Substitutions in a nanobody modelled against a carrier domain-containing protein

Target, a carrier domain-containing protein (possibly a single domain of it): MSQEINKHVARAIVELAIFLEFSGDDALNPDAAMQGLEQLASTLQIMDLESKSSLCSQFKSIAIEYSDEQAEFVESLGEALGLIEE

Starting nanobody, numbered sequentially along the chain: QVQLQESGGGLVQPGGSLRLSCAASGFNLRYHVMSWVRQAPGEGREWVSAIGLFRGTPYYADSVKGRFTIARDNVKNTLYLLMDSLKSDDTAVYYCARASAVTIDLDNLAIWGQGTQVTVSS

This is the structural model for those sequences.
Amino acid sequence: MSQEINKHVARAIVELAIFLEFSGDDALNPDAAMQGLEQLASTLQIMDLESKSSLCSQFKSIAIEYSDEQAEFVESLGEALGLIEE
Amino acid sequence: QVQLQESGGGLVQPGGSLRLSCAASGFNLRYHVMSWVRQAPGEGREWVSAIGLFRGTPYYADSVKGRFTIARDNVKNTLYLLMDSLKSDDTAVYYCARASAVTIDLDNLAIWGQGTQVTVSS
């Protein structure tokens, strides 16, 4: 039986990651943004392989809703968060 | 397939400058936190600098702040470390490294180059 991450949870993660990465330095301290992304990655890395794969697949699907740099960021988010094996 | 190759090291006098390069292949640099780390003879590794993801925020160790500049060329997929006002204490092998996740911590650097020697001597 395959396990699939709830799509609304995946979207919430994407929206938070975009806030952390693309907020201006005046709006969000860069050190705080890096720490936030690091904590997010650390928590998600605890998931089993099947859940990580499901989440990464959903990131790629969600990425089509974005354009330019944000689309590229969302598409690669699994890699950035260390959820891709090897 | 994923590889990092440093270059640009050499012998330089105190007060001099060098530019280190790190060519990346098999992945896109801007998708990862990238770091420069150095190791002096007989010492442990010392984190030097890092650059963030898409926004490219630079981070520096206190020992190099104001003298070193990290930069990234996304077209050439190459990371740089511009070193000015070099001191004998900067003598080390310099490595570029890719984080396993969003981090600037030495313990989470998974992919390493072979290193390039920088020697600052009169």

All structures and outcomes here were computed by a structure prediction model rather than measured, so real binding may differ.

The first step, Y59R in the binder's CDR2, ranked lower than the starting design, which remained the template, the best design so far. Tyr59 had hydrogen-bonded to the backbone of target Pro30 and rested against target Met34. The arginine could not be placed reliably, so the loss of those contacts is only a likely explanation.

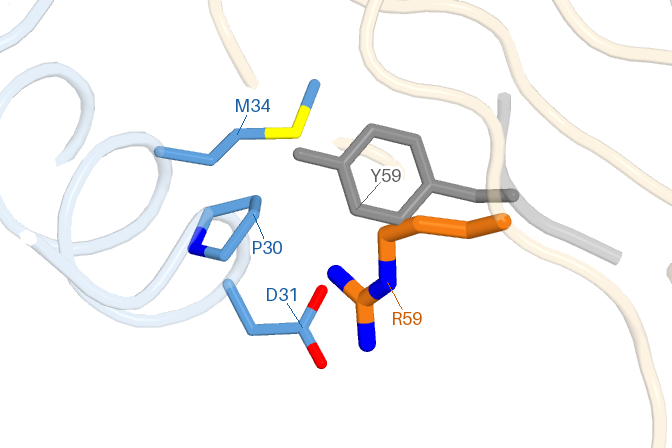
Y59R near target Pro30, Asp31 and Met34, with the old side chain in gray, the new one in orange and target residues in blue. Here and below, any dashes link polar atoms that lie close in one sampled model; the description keeps to bonds found in a majority of the models.

Predicted affinity decreased with Y31R and L53R together, and both were dropped. In CDR1, Tyr31 had hydrogen-bonded to target Glu72 and lain along Ser76 and Glu79, while CDR2's Leu53 grazed target Glu21, Leu37, Phe73 and Ala80. Neither arginine had a well-defined position. Nearby acidic residues were evidently not enough to make this pair of positive charges useful.

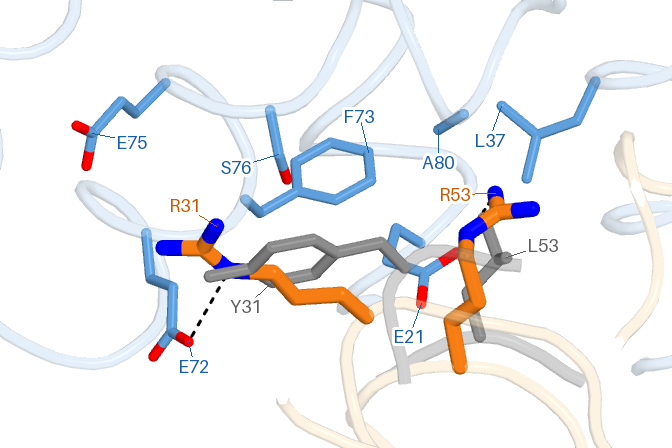
Y31R and L53R among target Glu21, Leu37, Glu72, Phe73, Ser76 and Ala80.

S100G, in CDR3, left the ranking about the same and was not kept. The serine had only brushed target Gln45 and Gly82, and glycine stayed marginally in touch with Gly82, so there was little interaction to lose.

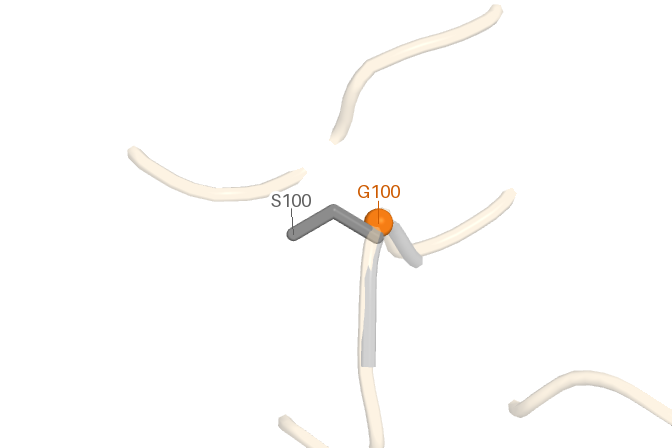
S100G, with no target residue close enough to be drawn.

Y31H was predicted to stabilize the complex greatly and gave a new template. Histidine preserved the hydrogen bond to target Glu72 and the packing on Glu72 and Ser76, and it hydrogen-bonded to Glu79, where tyrosine had only packed. Binder His32 lost its own bond to Glu79, but binder Leu53 and Val102 settled against target Ala80, Val102 adding a hydrogen bond between the backbones. A compact ring with two nitrogens plausibly suited the space between the glutamates and let the neighboring loops sit closer.

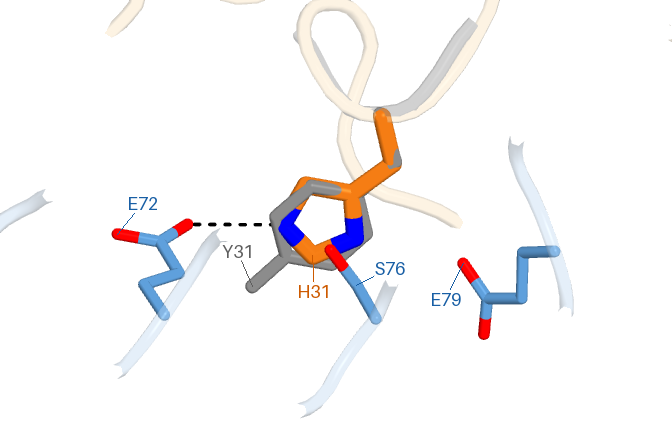
Y31H beside target Glu72, Ser76 and Glu79.

With R30G, the nanobody was predicted to bind far more weakly, so Arg30 stayed. It had formed salt bridges with target Glu69 and Glu72, whereas glycine made no lasting contact. Packing of binder Phe54 on target Phe22 and of binder Val102 on target Ala80 also disappeared. A long, positively charged side chain appears well matched to this acidic stretch of helix.

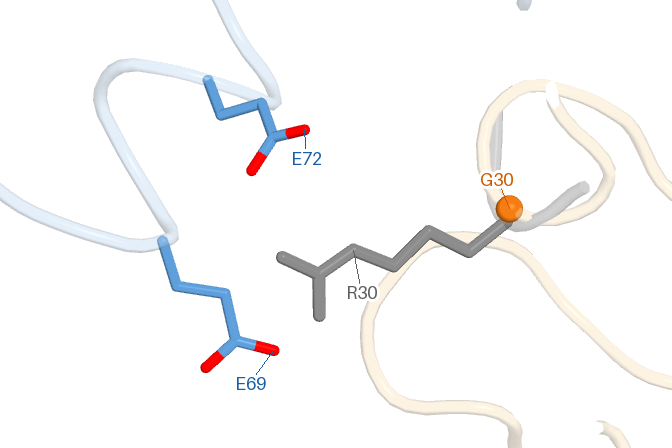
R30G beside target Glu69 and Glu72.

F54S ranked far lower and was discarded. The phenylalanine had nestled among target Glu21, Phe22, Glu69, Glu72 and Phe73. Serine retained the backbone hydrogen bond to Glu21 and added one from its side chain, but no longer reached Glu69, Glu72 or Phe73. Binder His31 also exchanged its glutamate hydrogen bonds for one to target Ser76. New polar contacts apparently could not replace a ring filling a partly aromatic pocket.

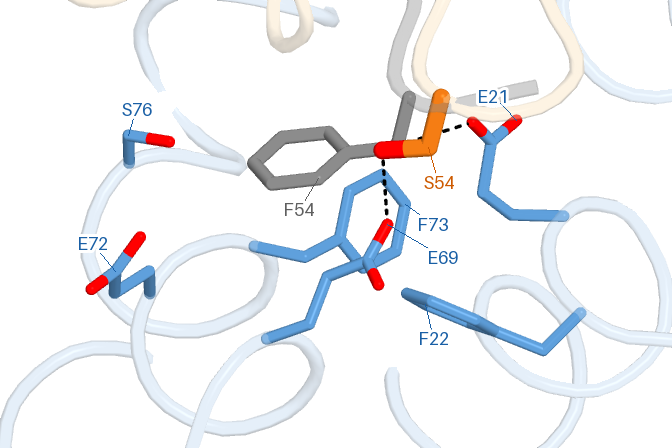
F54S among target Glu21, Phe22, Glu69, Glu72 and Phe73.

The next step combined R55Q and I104L, and predicted affinity increased, so both entered the template. Arg55 had made a salt bridge with target Asp25 and hydrogen bonds to the backbone of Glu21 and Ser23. Glutamine gave these up, kept its own backbone bond to Glu21, and gained packing on target Phe22 and a hydrogen bond to Glu69. In CDR3, leucine packed against target Met34, which isoleucine had scarcely reached, perhaps because leucine branches farther from the backbone. Either substitution could have supplied the gain.

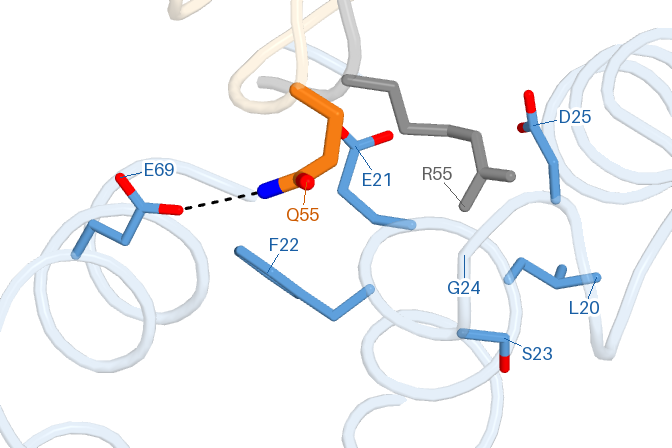
R55Q near target Glu21, Phe22, Ser23, Asp25 and Glu69.

H31Y with H32Y was predicted to destabilize the complex, and the histidines were retained. In this template both had hydrogen-bonded to target Glu79. The tyrosines only leaned against it, although Tyr31 still bonded to target Glu72. This agreed with the earlier preference for histidine at position 31, but the share due to position 32 could not be separated.

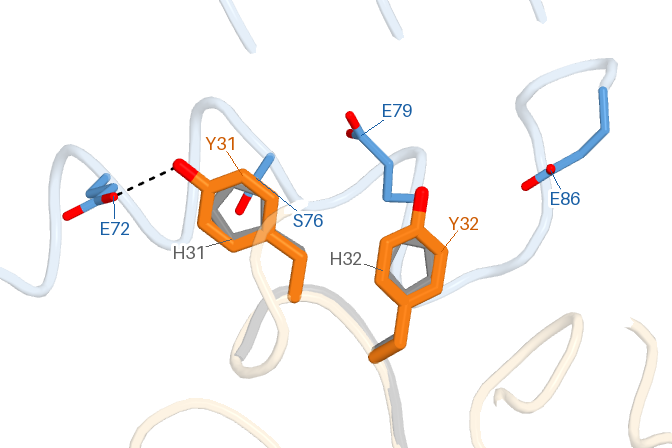
H31Y and H32Y near target Glu72, Ser76, Glu79 and Glu86.

R98A decreased predicted affinity and was rejected. Binder Arg98 had formed a salt bridge with Glu86, the last residue of the target sequence, and alanine made no persistent contact. Losing that charge pair is the simplest explanation.

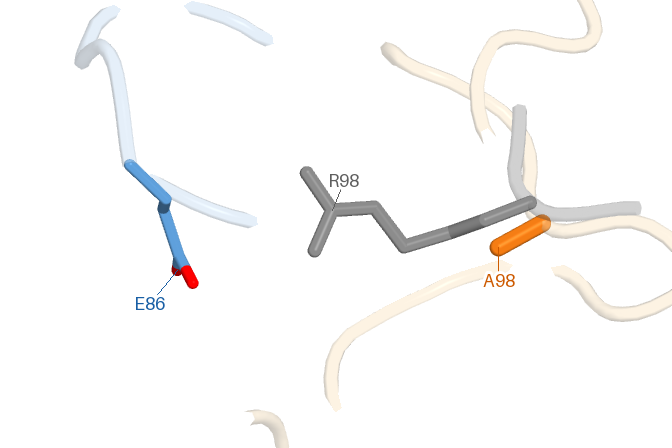
R98A beside target Glu86.

Y59F and S100M together made no clear difference to predicted affinity, and the template stood. Lacking the hydroxyl, Phe59 lost the hydrogen bond to target Pro30, but its ring lay against Pro30, Asp31 and Met34. Met100, like serine, only skimmed target Glu79 and Gly82. The ring at position 59 may therefore matter more than its hydroxyl.

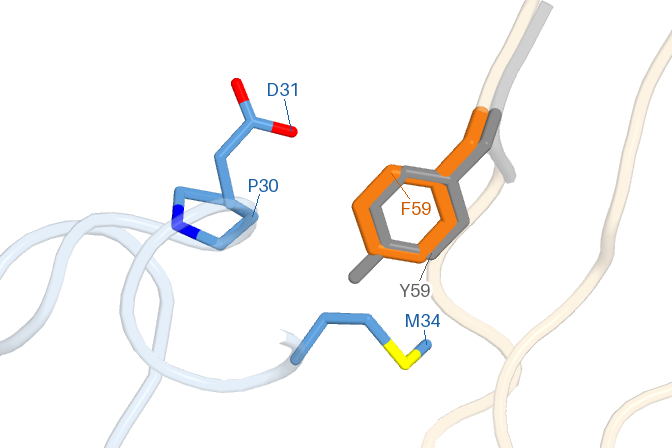
Y59F beside target Pro30, Asp31 and Met34.

A variant carrying T57K and V102I ranked about level with the template and was not adopted. Where threonine had just grazed target Pro30, lysine packed on it, bonded to the backbone of Ser23 and formed a salt bridge with Asp25. Ile102 kept valine's contacts with target Leu37 and Ala80 but traded Glu38 for Leu81. Meanwhile binder His31 lost its hold on target Glu79, which may have offset the gains.

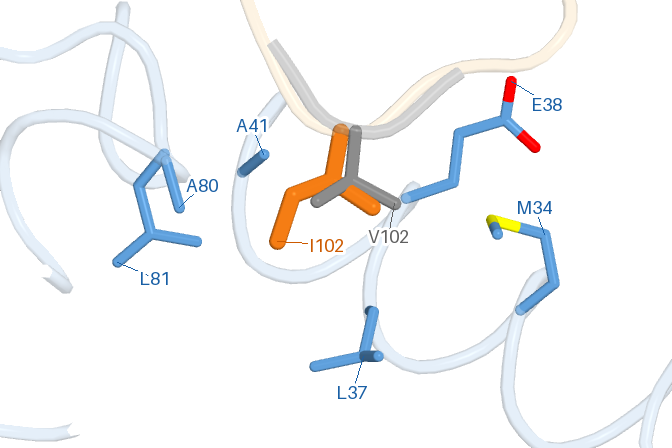
V102I among target Met34, Leu37, Glu38, Ala80 and Leu81.

After N28H and A101W, the predicted stability of the complex was essentially unchanged, and neither was carried forward. His28 lost asparagine's faint contact with target Glu72. Tryptophan packed against target Glu38, Ala41, Gln45 and Gly82, in an area that alanine had hardly touched. However, binder His31 parted from target Glu79 and binder Leu53 from target Ala80, suggesting that the bulky ring gained its contacts at the expense of others.

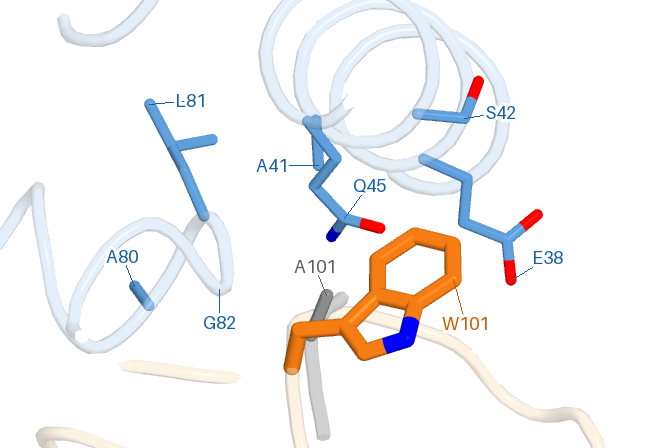
A101W among target Glu38, Ala41, Gln45 and Gly82.

G52A with L53D was predicted to destabilize the complex severely, leaving the template as it was. Leu53 had rested on target Ala80, whereas aspartate put a negative charge close to target Glu21. Ala52 made no stable contact, and binder Tyr59 lost its packing on target Met34. Charge repulsion in a largely nonpolar site is a plausible cause, though the added methyl group at position 52 may also have disturbed the loop.

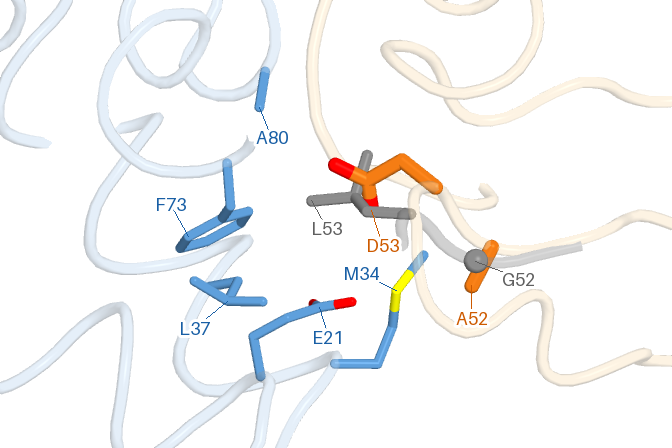
G52A and L53D near target Glu21, Met34, Leu37, Phe73 and Ala80.

Pairing Q55L with L104H decreased predicted affinity sharply, and both were set aside. Leu55 still lay against target Glu21 and Phe22 but could not hydrogen-bond to Glu69. His104 made only glancing contact with target Met34, against which leucine had packed. A polar ring is probably a poorer partner for methionine, although this step did not isolate either substitution.

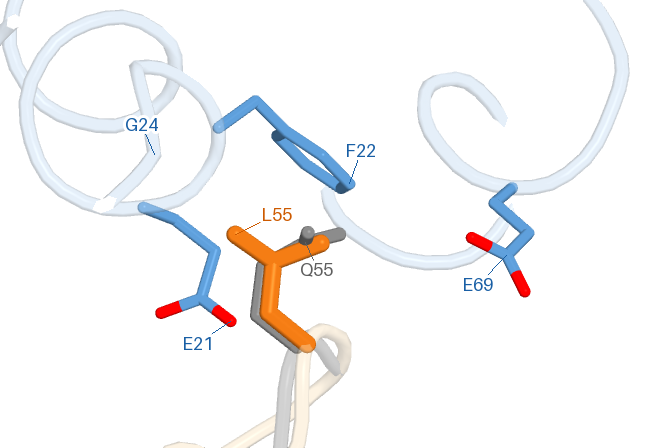
Q55L near target Glu21, Phe22, Gly24 and Glu69.

With S100G and N108G, the nanobody was predicted to bind more tightly, and this became the template. The contacts did not explain the gain: position 100 remained at the fringe of target Glu79 and Gly82, position 108 had no lasting target contact before or after, and binder Gln55 lost its bond to target Glu69. S100G alone had been neutral on an earlier template, which hints at a role for N108G or the combination, possibly through the shape of CDR3.

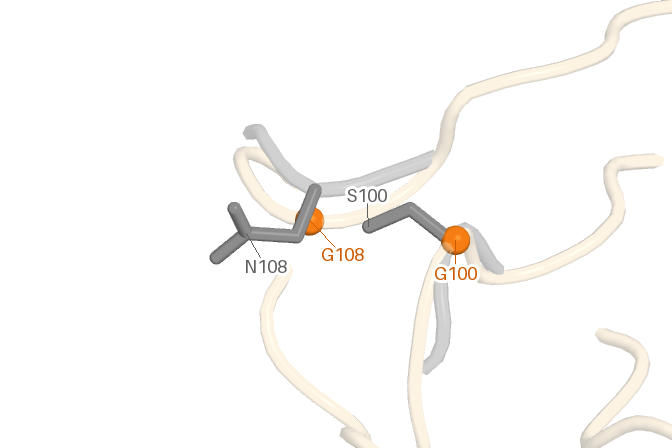
S100G and N108G, with no target residue near enough to be drawn.

H32S and G100E ranked lower as a pair and were not retained. Serine largely lost the packing of His32 on target Glu79, and Glu100 brought a negative charge near that same glutamate without making firm contact. Either could have outweighed the gains elsewhere, which included a salt bridge from binder Arg98 to target Glu79.

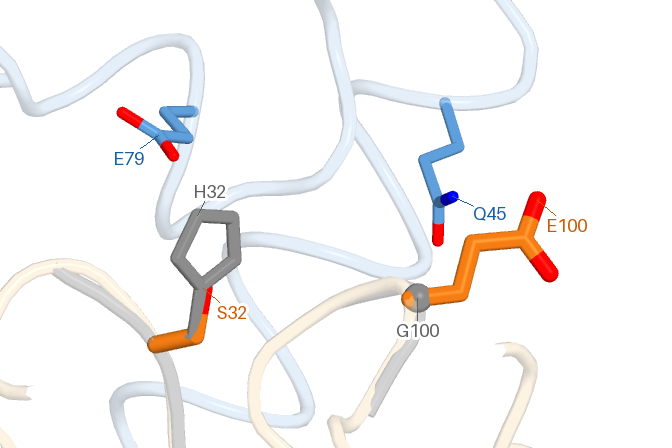
H32S and G100E near target Gln45 and Glu79.

Predicted affinity held about steady with N28E, and the template was unchanged. Asparagine had scarcely reached target Glu72 and glutamate found no regular partner, consistent with a position outside the main interface.

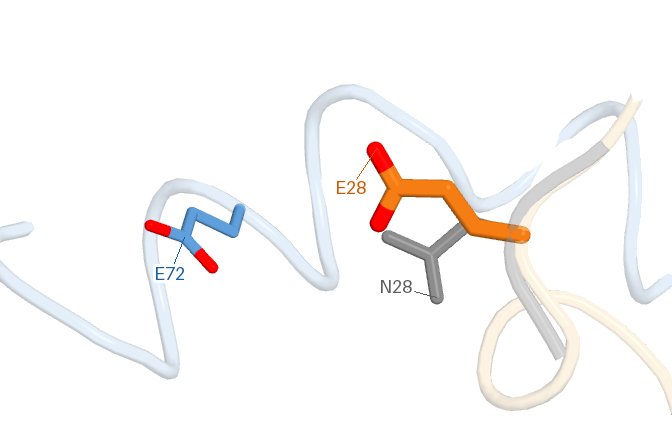
N28E near target Glu72.

H32I combined with A101V ranked far lower and was discarded. Ile32 still packed on target Glu79, and Val101 made firmer contact with target Leu81 and Gly82 than alanine had. Yet binder His31, Phe54 and Val102 lost packing on target Glu79, Glu69 and Glu38, respectively. Both new side chains branch next to the backbone, and either may have shifted its loop.

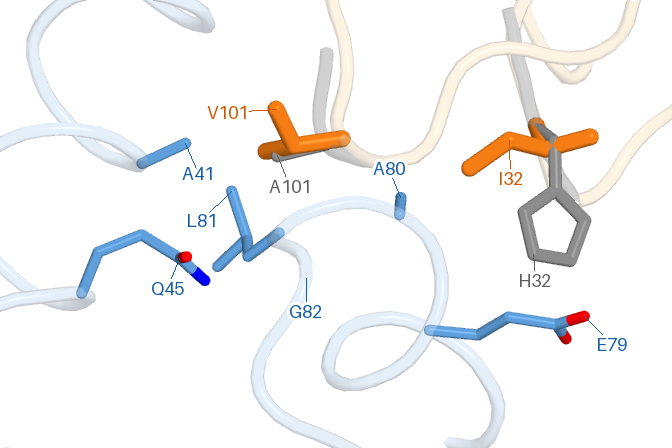
H32I and A101V near target Ala41, Gln45, Glu79, Leu81 and Gly82.

L53N with Y59F was predicted to bind much more weakly, so the template was kept. Asn53 only brushed target Ala80, where leucine had packed, and binder Phe54 lost its backbone hydrogen bond to target Glu21. Phe59 again lay against target Pro30, Asp31 and Met34 without a hydrogen bond. Because Y59F had been tolerated in another pairing, the polar residue at position 53 is the likelier cause, though it was not tested alone.

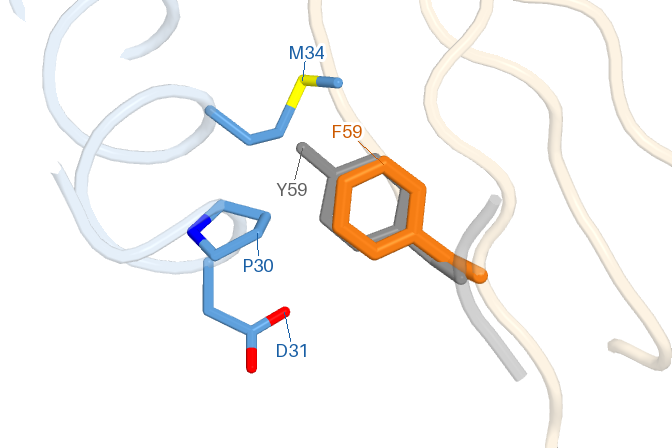
Y59F with target Pro30, Asp31 and Met34.

The best design overall carried Y31H, R55Q, S100G, I104L and N108G, and it ranked far higher than the start.

Final nanobody: QVQLQESGGGLVQPGGSLRLSCAASGFNLRHHVMSWVRQAPGEGREWVSAIGLFQGTPYYADSVKGRFTIARDNVKNTLYLLMDSLKSDDTAVYYCARAGAVTLDLDGLAIWGQGTQVTVSS

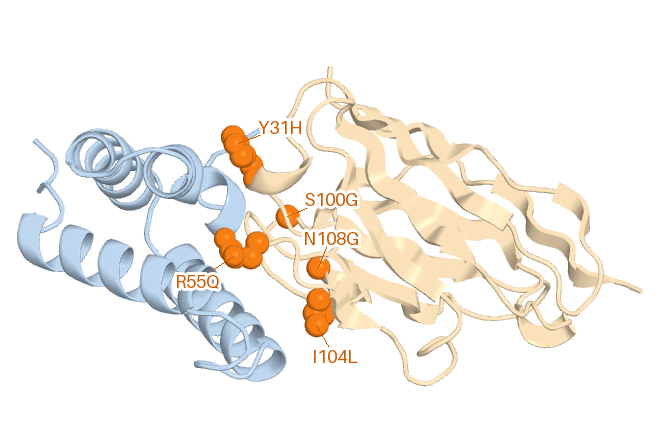
The whole final complex, with the target in pale blue, the binder in pale orange and the side chains that differ from the start as orange spheres.

Against this target, the predictions favor a CDR1 that complements the acidic helix: a positive Arg30 for target Glu69 and Glu72, a hydrogen-bonding His31 between Glu72 and Glu79, and His32 against Glu79. In CDR2 they favor nonpolar Leu53 on target Ala80, aromatic Phe54 beside target Phe22 and Phe73, and an aromatic ring at position 59 over target Pro30 and Met34. In CDR3 they favor Arg98 paired with target Glu86 and a branched aliphatic residue at position 102 against target Leu37 and Ala80. Binder Thr103, which hydrogen-bonded to target Glu38, was never varied. Gln55 and Leu104, lying on target Phe22 and Met34 respectively, were favored as a pair, as were the glycines at positions 100 and 108.

The predictions argue against removing the arginine at position 30 or 98 or the ring at 54. On the less direct evidence of paired substitutions, they also disfavor polar or charged residues at position 53, histidine at 104, and acidic side chains close to target Glu21 or Glu79. Larger side chains at positions 57, 101 and 102 brought no net predicted benefit, so a new contact is best judged together with whatever is lost elsewhere.